# Reading substitutions in a minibinder against a four-helix bundle protein

Target: MNKPITKFSNKRKYDLEERTARFAENVIGLVKQIPVNPVNKRIIEQLVGSAGSLGANYCEANEAESKKDFIHKIGICKKETKEAKHWLRLLKVSDHEYELGVEPLSEEAQELLLIFSSINQSAKRKSIENYYLKNSLKIES

Starting binder: SDIEDILDMLAAFYDLVKTNTGKRSSSVTEDVVDPVLIFARIDDDDDDDDTDEDVIEIARGLKSLGFYDGAKYLKKKFKNSDVADALEEILNQ

Folding the sequences together gives this model.
Amino acid sequence: MNKPITKFSNKRKYDLEERTARFAENVIGLVKQIPVNPVNKRIIEQLVGSAGSLGANYCEANEAESKKDFIHKIGICKKETKEAKHWLRLLKVSDHEYELGVEPLSEEAQELLLIFSSINQSAKRKSIENYYLKNSLKIES
Amino acid sequence: SDIEDILDMLAAFYDLVKTNTGKRSSSVTEDVVDPVLIFARIDDDDDDDDTDEDVIEIARGLKSLGFYDGAKYLKKKFKNSDVADALEEILNQ
Repeated sequence: MNKPITKFSNKRKYDLEERTARFAENVIGLVKQIPVNPVNKRIIEQLVGSAGSLGANYCEANEAESKKDFIHKIGICKKETKEAKHWLRLLKVSDHEYELGVEPLSEEAQELLLIFSSINQSAKRKSIENYYLKNSLKIES
Repeated sequence: SDIEDILDMLAAFYDLVKTNTGKRSSSVTEDVVDPVLIFARIDDDDDDDDTDEDVIEIARGLKSLGFYDGAKYLKKKFKNSDVADALEEILNQ
């Protein structure tokens, strides 16, 4: 990359990397308020794990070395987001007095899932189109 | 070109979001821009400075396609860069 003088972003408001980090932070902030018990222990552990993993895998997608690697990492982000939604749903049942704190996180997880699913689908579609363009030119020559 | 690919992907994403939500959601449409830009640059010429000039052309294309939230995101993202004035002008036309 040339011209290091040009800064692409010093502020990451609405930046997806920042957004996934904030999602994990909000999950952590919520579950720290919840007393751990035998019913909710695994739910909380798995939720924190999936919430952290979706952001970590997006950071890896940002550093992908191939389009195939990028698509794979975004697919993992999608999977971890679905998992986080699942654990949030269970948390509403296990700790229903915290439902008002859980619901915004479930909504955020749904929006993140739409983002990752759409990026994954669009990137896969574009890679397939480029593949067929290259093979069509070879066939005609 | 990479710019045409970026615009095609963002337009397809925008249509998908509109179909699934029935309304535009700026928080969703803005946050797809970075990963699409990253994806388009993979395996491309790394010695090419495609950030300044390409950003202006992408913003112009997004505006003409009606993807205004994406263009606004680029203005926000590059507000401290040499292209900030050009992006401001594009959005005010």

The 93-residue binder meets the four-helix bundle protein mainly through its first two helices. Helix 1 lies along target L114, S118, S122 and K126, while helix 2 runs from target R19 and E111 past I119 to K67, F70 and I71.

All structures and outcomes here are computed, and none has been tested experimentally. Each mutant is compared with the parent, the best design so far. Residues belong to the binder unless marked as the target's.

## G to M at position 22, E to I at position 30, K to E at position 76

Problem: G22 (loop), E30 (helix 2) and K76 (helix 4) make no steady target contact. What does replacing them do?

Solution: The calculation disfavors the mutant and finds no reliable pose. The old contacts offer no explanation.

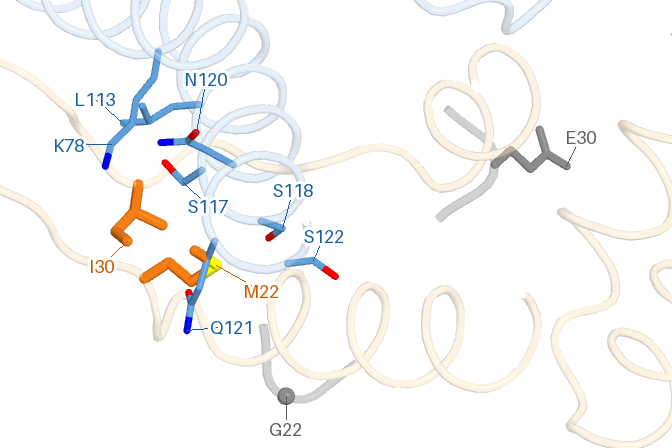
G22 to M and E30 to I, overlaid on the parent's pose near target S117 and S118, with old side chains gray, new ones orange and target residues blue. Dashes in these pictures mark polar contacts in a single prediction; only those that persist from model to model count as bonds in the text.

## D to H at position 34, D to T at position 43, T to V at position 51

Problem: D34 grazes target D15, D43 brushes target E65 and S66, and T51 rests against target F8. Does shedding two acids help?

Solution: This mutant is disfavored, and its placement is uncertain. Removing acids near target acids sounds helpful, but three simultaneous substitutions obscure the cause.

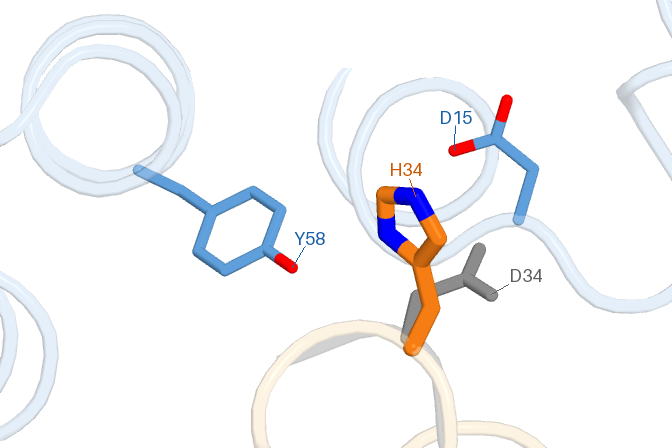
D34 to H, near target D15 and Y58.

## F to W at position 39, I to D at position 42

Problem: F39, on helix 2, contacts target K67, F70, I71 and A123. Loop residue I42 contacts target S66, K67 and F70. How does this pair fare?

Solution: It is disfavored, with no dependable pose. A charge against target F70 may be costly, though the larger ring could also contribute.

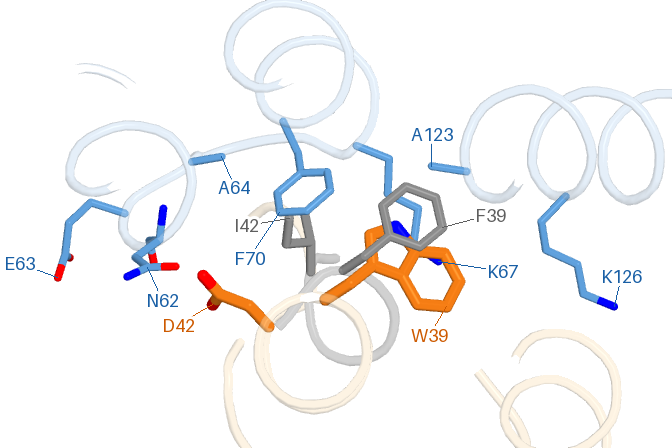
F39 to W and I42 to D, overlaid on the parent's pose near target K67 and F70.

## D to M at position 34, D to E at position 49

Problem: D34 only skims target D15, and D49, on helix 3, has no steady partner. Do such marginal positions matter?

Solution: The calculation disfavors the pair and cannot place the binder confidently. The contacts do not say why.

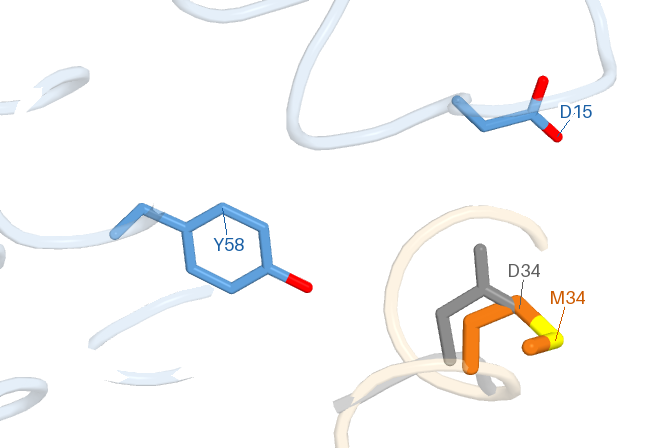
D34 to M, near target D15 and Y58.

## V to T at position 28, D to Y at position 48

Problem: V28, on helix 2, sits against target E111, L114 and I115, while D48 lacks a steady contact. What follows from adding a hydroxyl and a ring?

Solution: The mutant is disfavored and has no trustworthy pose. Neither substitution can be singled out.

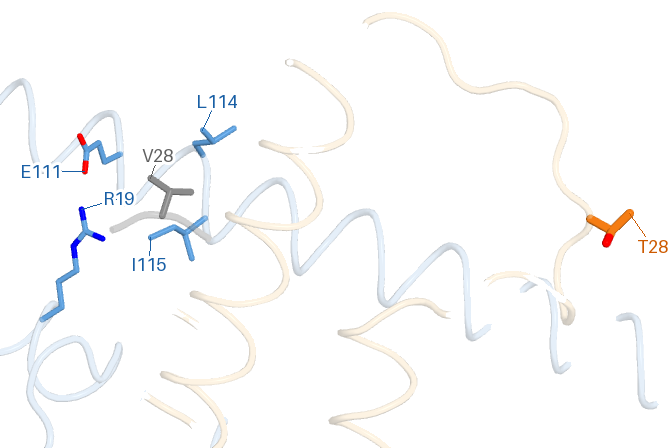
V28 to T, overlaid on the parent's pose near target E111 and I115.

## D to L at position 8, I to W at position 38

Problem: D8, on helix 1, forms a salt bridge with target K126, and I38 touches target N62 and F70. Are larger hydrophobic groups useful here?

Solution: The calculation disfavors them, leaving the pose unresolved. Leucine cannot pair with lysine's charge, and tryptophan may crowd its neighbors.

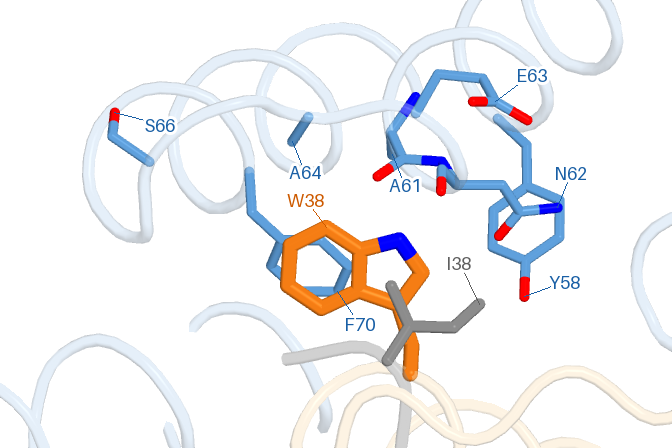
I38 to W, overlaid on the parent's pose near target N62 and F70.

## P to A at position 35

Problem: P35, within helix 2, contacts target L16, Y58 and I119. What happens with alanine?

Solution: This substitution is strongly favored, and the mutant becomes the parent. A35 keeps only target I119. The binder shifts, D2 gains a salt bridge with target K67, and D8 trades target K126 for S122.

Proline lacks the backbone NH that helices use for hydrogen bonding, so alanine plausibly lets helix 2 settle better despite touching less.

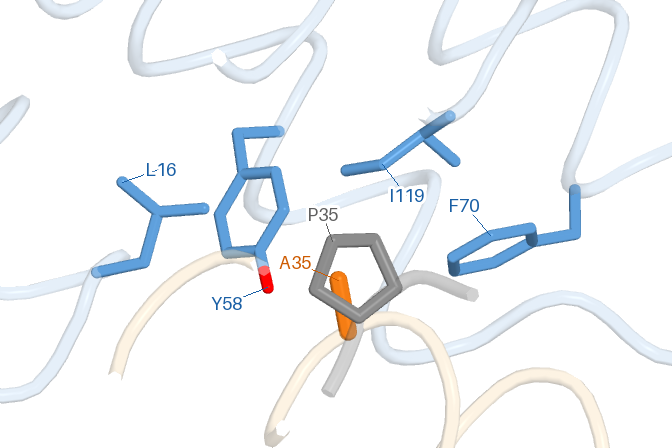
P35 to A, near target L16, Y58 and I119.

## G to M at position 22, V to T at position 28

Problem: G22 still has no steady partner, and V28 now contacts target E111 and I115. How do these substitutions fare together on this parent?

Solution: The calculation favors the pair, and both carry forward. In a shifted pose, M22 lies against target E111 and L114, while T28 retains target I115 and hydrogen-bonds to target R19 and E111.

Threonine's methyl and hydroxyl seem suited to this partly polar patch. Both substitutions appeared in disfavored mutants, so A35 or their former companions probably matter.

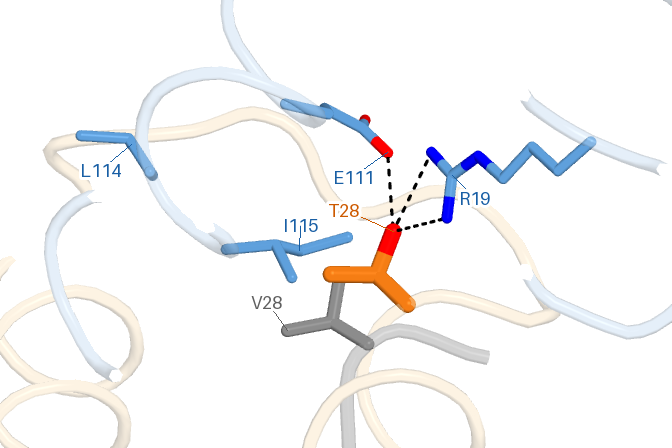
V28 to T, near target R19, E111 and I115.

## F to W at position 39

Problem: F39 contacts target K67, F70 and I71, with a backbone hydrogen bond to that lysine. What does tryptophan do alone?

Solution: It is disfavored. W39 touches the same three residues, but the binder moves, and positions 39 and 40 lose their backbone bonds to target K67. In this parent, the larger ring may displace the helix end.

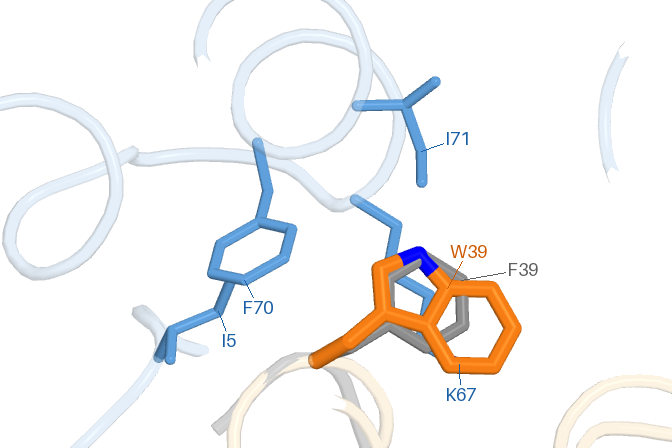
F39 to W, near target K67, F70 and I71.

## I to K at position 38

Problem: I38, on helix 2, rests on target F70. Can lysine serve instead?

Solution: The calculation is essentially indifferent, so the parent stays. K38 contacts target N62 and hydrogen-bonds to its backbone, perhaps offsetting the lost aromatic contact.

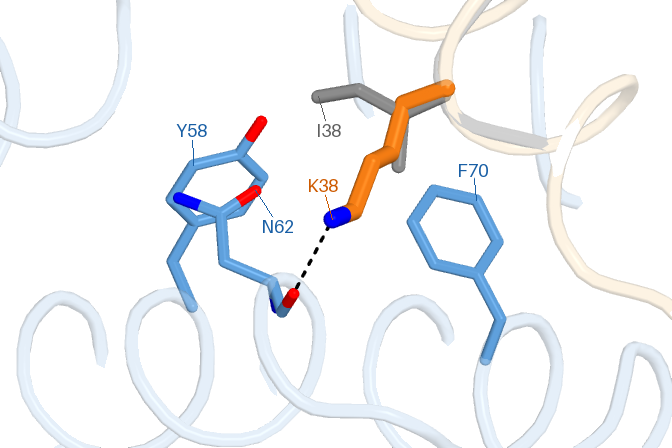
I38 to K, near target N62 and F70.

## D to E at position 8, D to Y at position 52, K to F at position 77

Problem: D8 grazes target S122, and D52 grazes target T6. K77, on helix 4, touches target S9 and hydrogen-bonds to the backbone of target N10. Is the exchange worthwhile?

Solution: The mutant is disfavored. The pose shifts and E8 reaches target K124, R125 and I128, but Y52 finds no steady partner and F77 only brushes target S9. Losing the lysine's hydrogen bond may contribute.

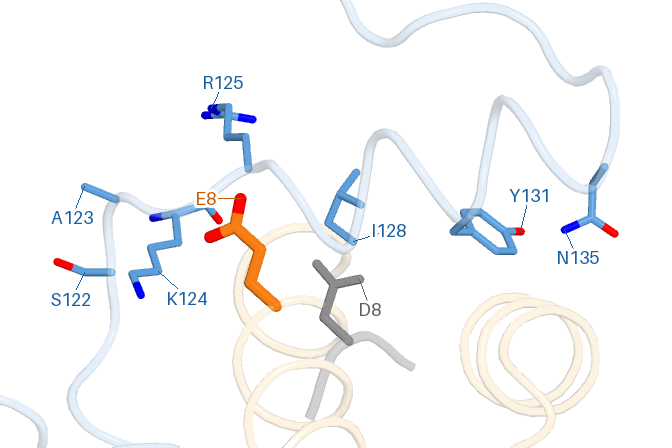
D8 to E, near target K124, R125 and I128.

## R to A at position 24, V to F at position 32, F to W at position 39

Problem: Loop residue R24 makes a backbone hydrogen bond to target E111, and V32 touches target I115. F39 lies against target K67, F70 and I71. What does this combination do?

Solution: Favored by the calculation, it becomes the parent. With the pose shifted, A24 only skims target E111 and L114, but F32 spans target I115, S118 and I119. W39 keeps all three neighbors and hydrogen-bonds to the backbone of target K67.

W39 alone was disfavored, so one or both companions make the difference. F32 filling a largely hydrophobic surface is a plausible reason.

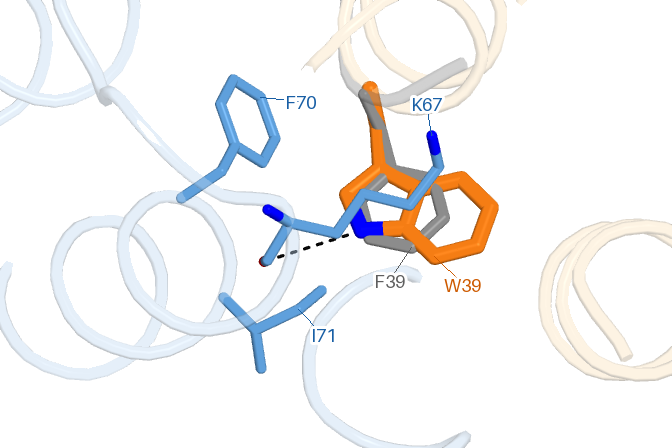
F39 to W, beside target K67, F70 and I71.

## D to T at position 5, D to S at position 44

Problem: D5, on helix 1, pairs with target K126, while loop residue D44 has no steady contact. Are these acids dispensable?

Solution: Their joint removal is disfavored. Neither replacement holds a target contact, the binder shifts, and A40 and I42 lose backbone bonds to target K67. These losses and the missing salt bridge may all count.

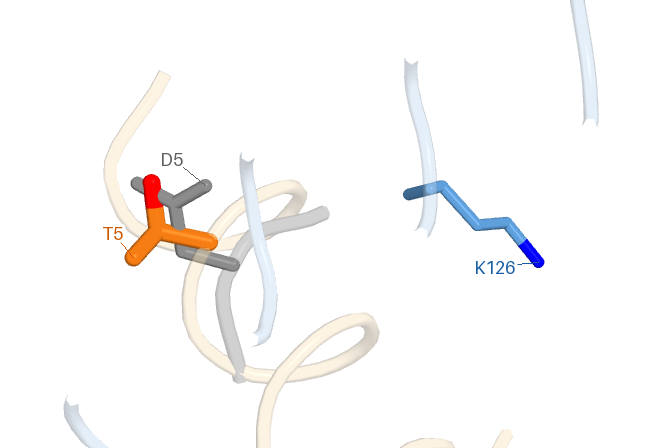
D5 to T, near target K126.

## D to E at position 44

Problem: D44 has no steady target partner. Does one extra methylene matter?

Solution: Yes, the calculation disfavors it. E44 grazes target N10, and the same two backbone bonds to target K67 disappear. Both mutants at this position share that loss, suggesting that aspartate helps shape the loop.

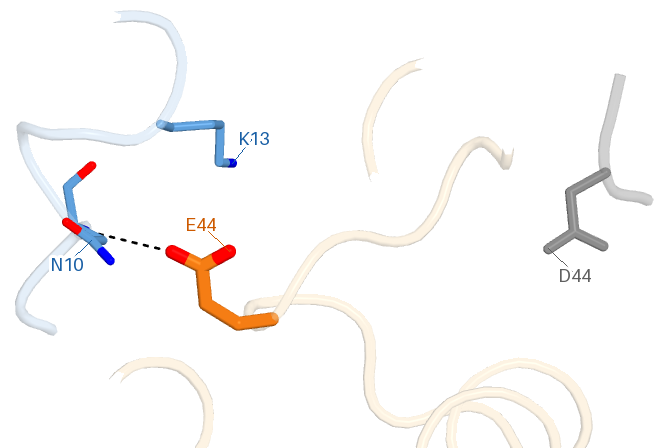
D44 to E near target N10 and K13, with the parent overlaid on the new pose.

## A to S at position 12, N to D at position 80

Problem: A12, on helix 1, touches target S118, and loop residue N80 has no steady contact. What does added polarity do?

Solution: The mutant is neither favored nor disfavored, and is set aside. S12, still small, keeps the contact, and D80 gains none.

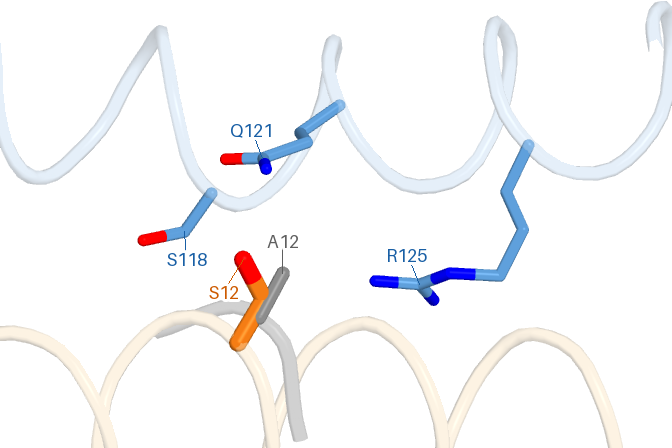
A12 to S, near target S118.

## F to L at position 13, L to A at position 16, L to R at position 37

Problem: On helix 1, F13 contacts target L114 and S118, and L16 also meets target L114. L37 brushes target F8. How do two smaller groups and a new charge fare?

Solution: They are strongly disfavored, and no credible pose emerges. Uncovering target L114 is a likely cost, although R37 may also disturb the fold.

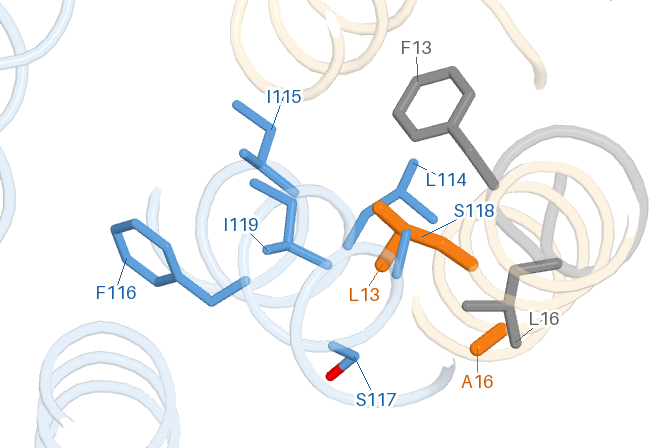
F13 to L and L16 to A, overlaid on the parent's pose near target L114 and S118.

## R to K at position 60

Problem: R60, on helix 3, makes no steady target contact. Does the type of base matter?

Solution: The calculation shows no real preference, and R60 stays. K60 preserves the charge and likewise has no partner.

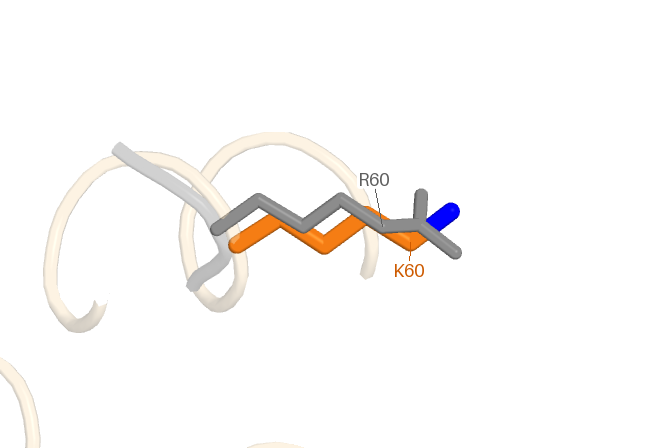
R60 to K, with no target residue close enough to draw.

## D to E at position 43

Problem: Loop residue D43 lightly touches target E65, S66 and K67. What does a longer acid do?

Solution: The result is about even, and the parent is retained. E43 settles against target S66, apparently adding little.

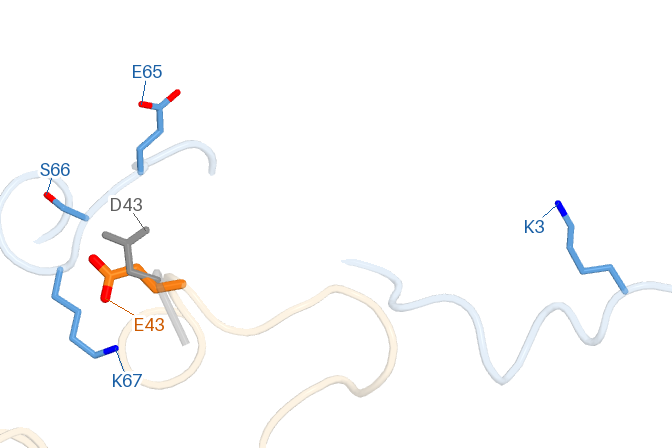
D43 to E, near target E65, S66 and K67.

## D to E at position 31, F to I at position 32, D to R at position 48

Problem: D31 touches target L16 and forms a salt bridge with target R19, close to the like-charged target D15. F32 covers target I115, S118 and I119, and D48 has no steady partner. What happens when all three change?

Solution: The calculation strongly disfavors the mutant and yields no reliable pose. Isoleucine may underfill the ring's space and glutamate may misplace the charge, but neither is tested alone.

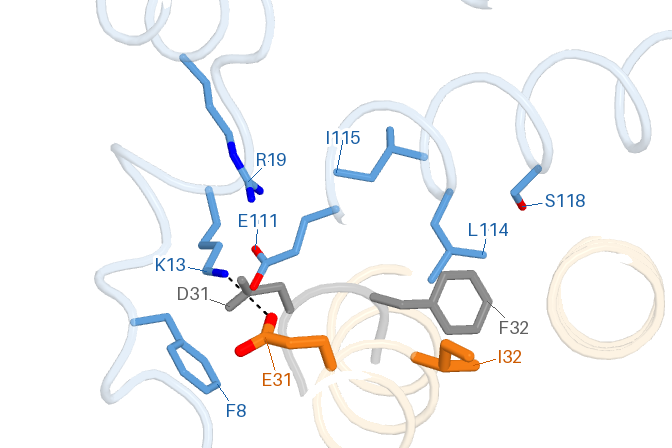
D31 to E and F32 to I, near target R19, I115 and S118.

## What the predictions favor

The best design carries M22, A24, T28, F32, A35 and W39. The calculation strongly favors it over the start and models its interface confidently.

Final binder: SDIEDILDMLAAFYDLVKTNTMKASSSTTEDFVDAVLIWARIDDDDDDDDTDEDVIEIARGLKSLGFYDGAKYLKKKFKNSDVADALEEILNQ

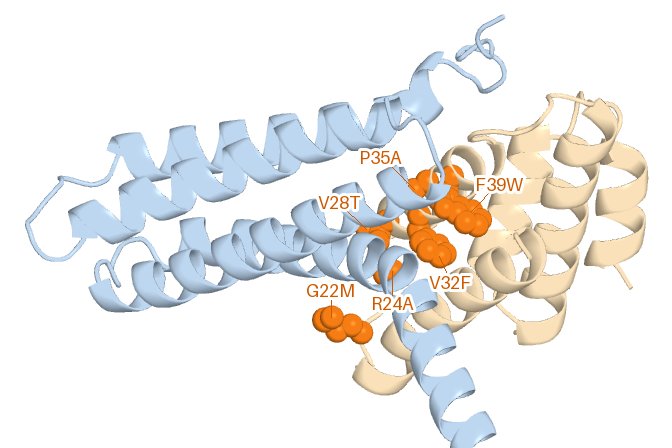
The final complex, with the target pale blue, the binder pale orange and side chains that differ from the start as orange spheres.

The predictions favor hydrophobic cover for target L114, I115 and I119, supplied by F13, L16 and F32. They favor alanine over proline at position 35, the clearest single gain. An aromatic residue at position 39 meets target K67, F70 and I71, though tryptophan is favored only together with A24 and F32.

Around this core, the modelled interface uses polar partners: T28 for target R19 and E111, and the acids D2, D5, D31 and D34 for target K67, K126, R19 and R12, respectively. Positions 12, 38, 43, 60 and 80 tolerate the substitutions tried.

The predictions argue against combinations that shrink the hydrophobic side chains at positions 13, 16 and 32, and against replacing D44, which appears to support the backbone bonds to target K67 without steadily touching the target itself.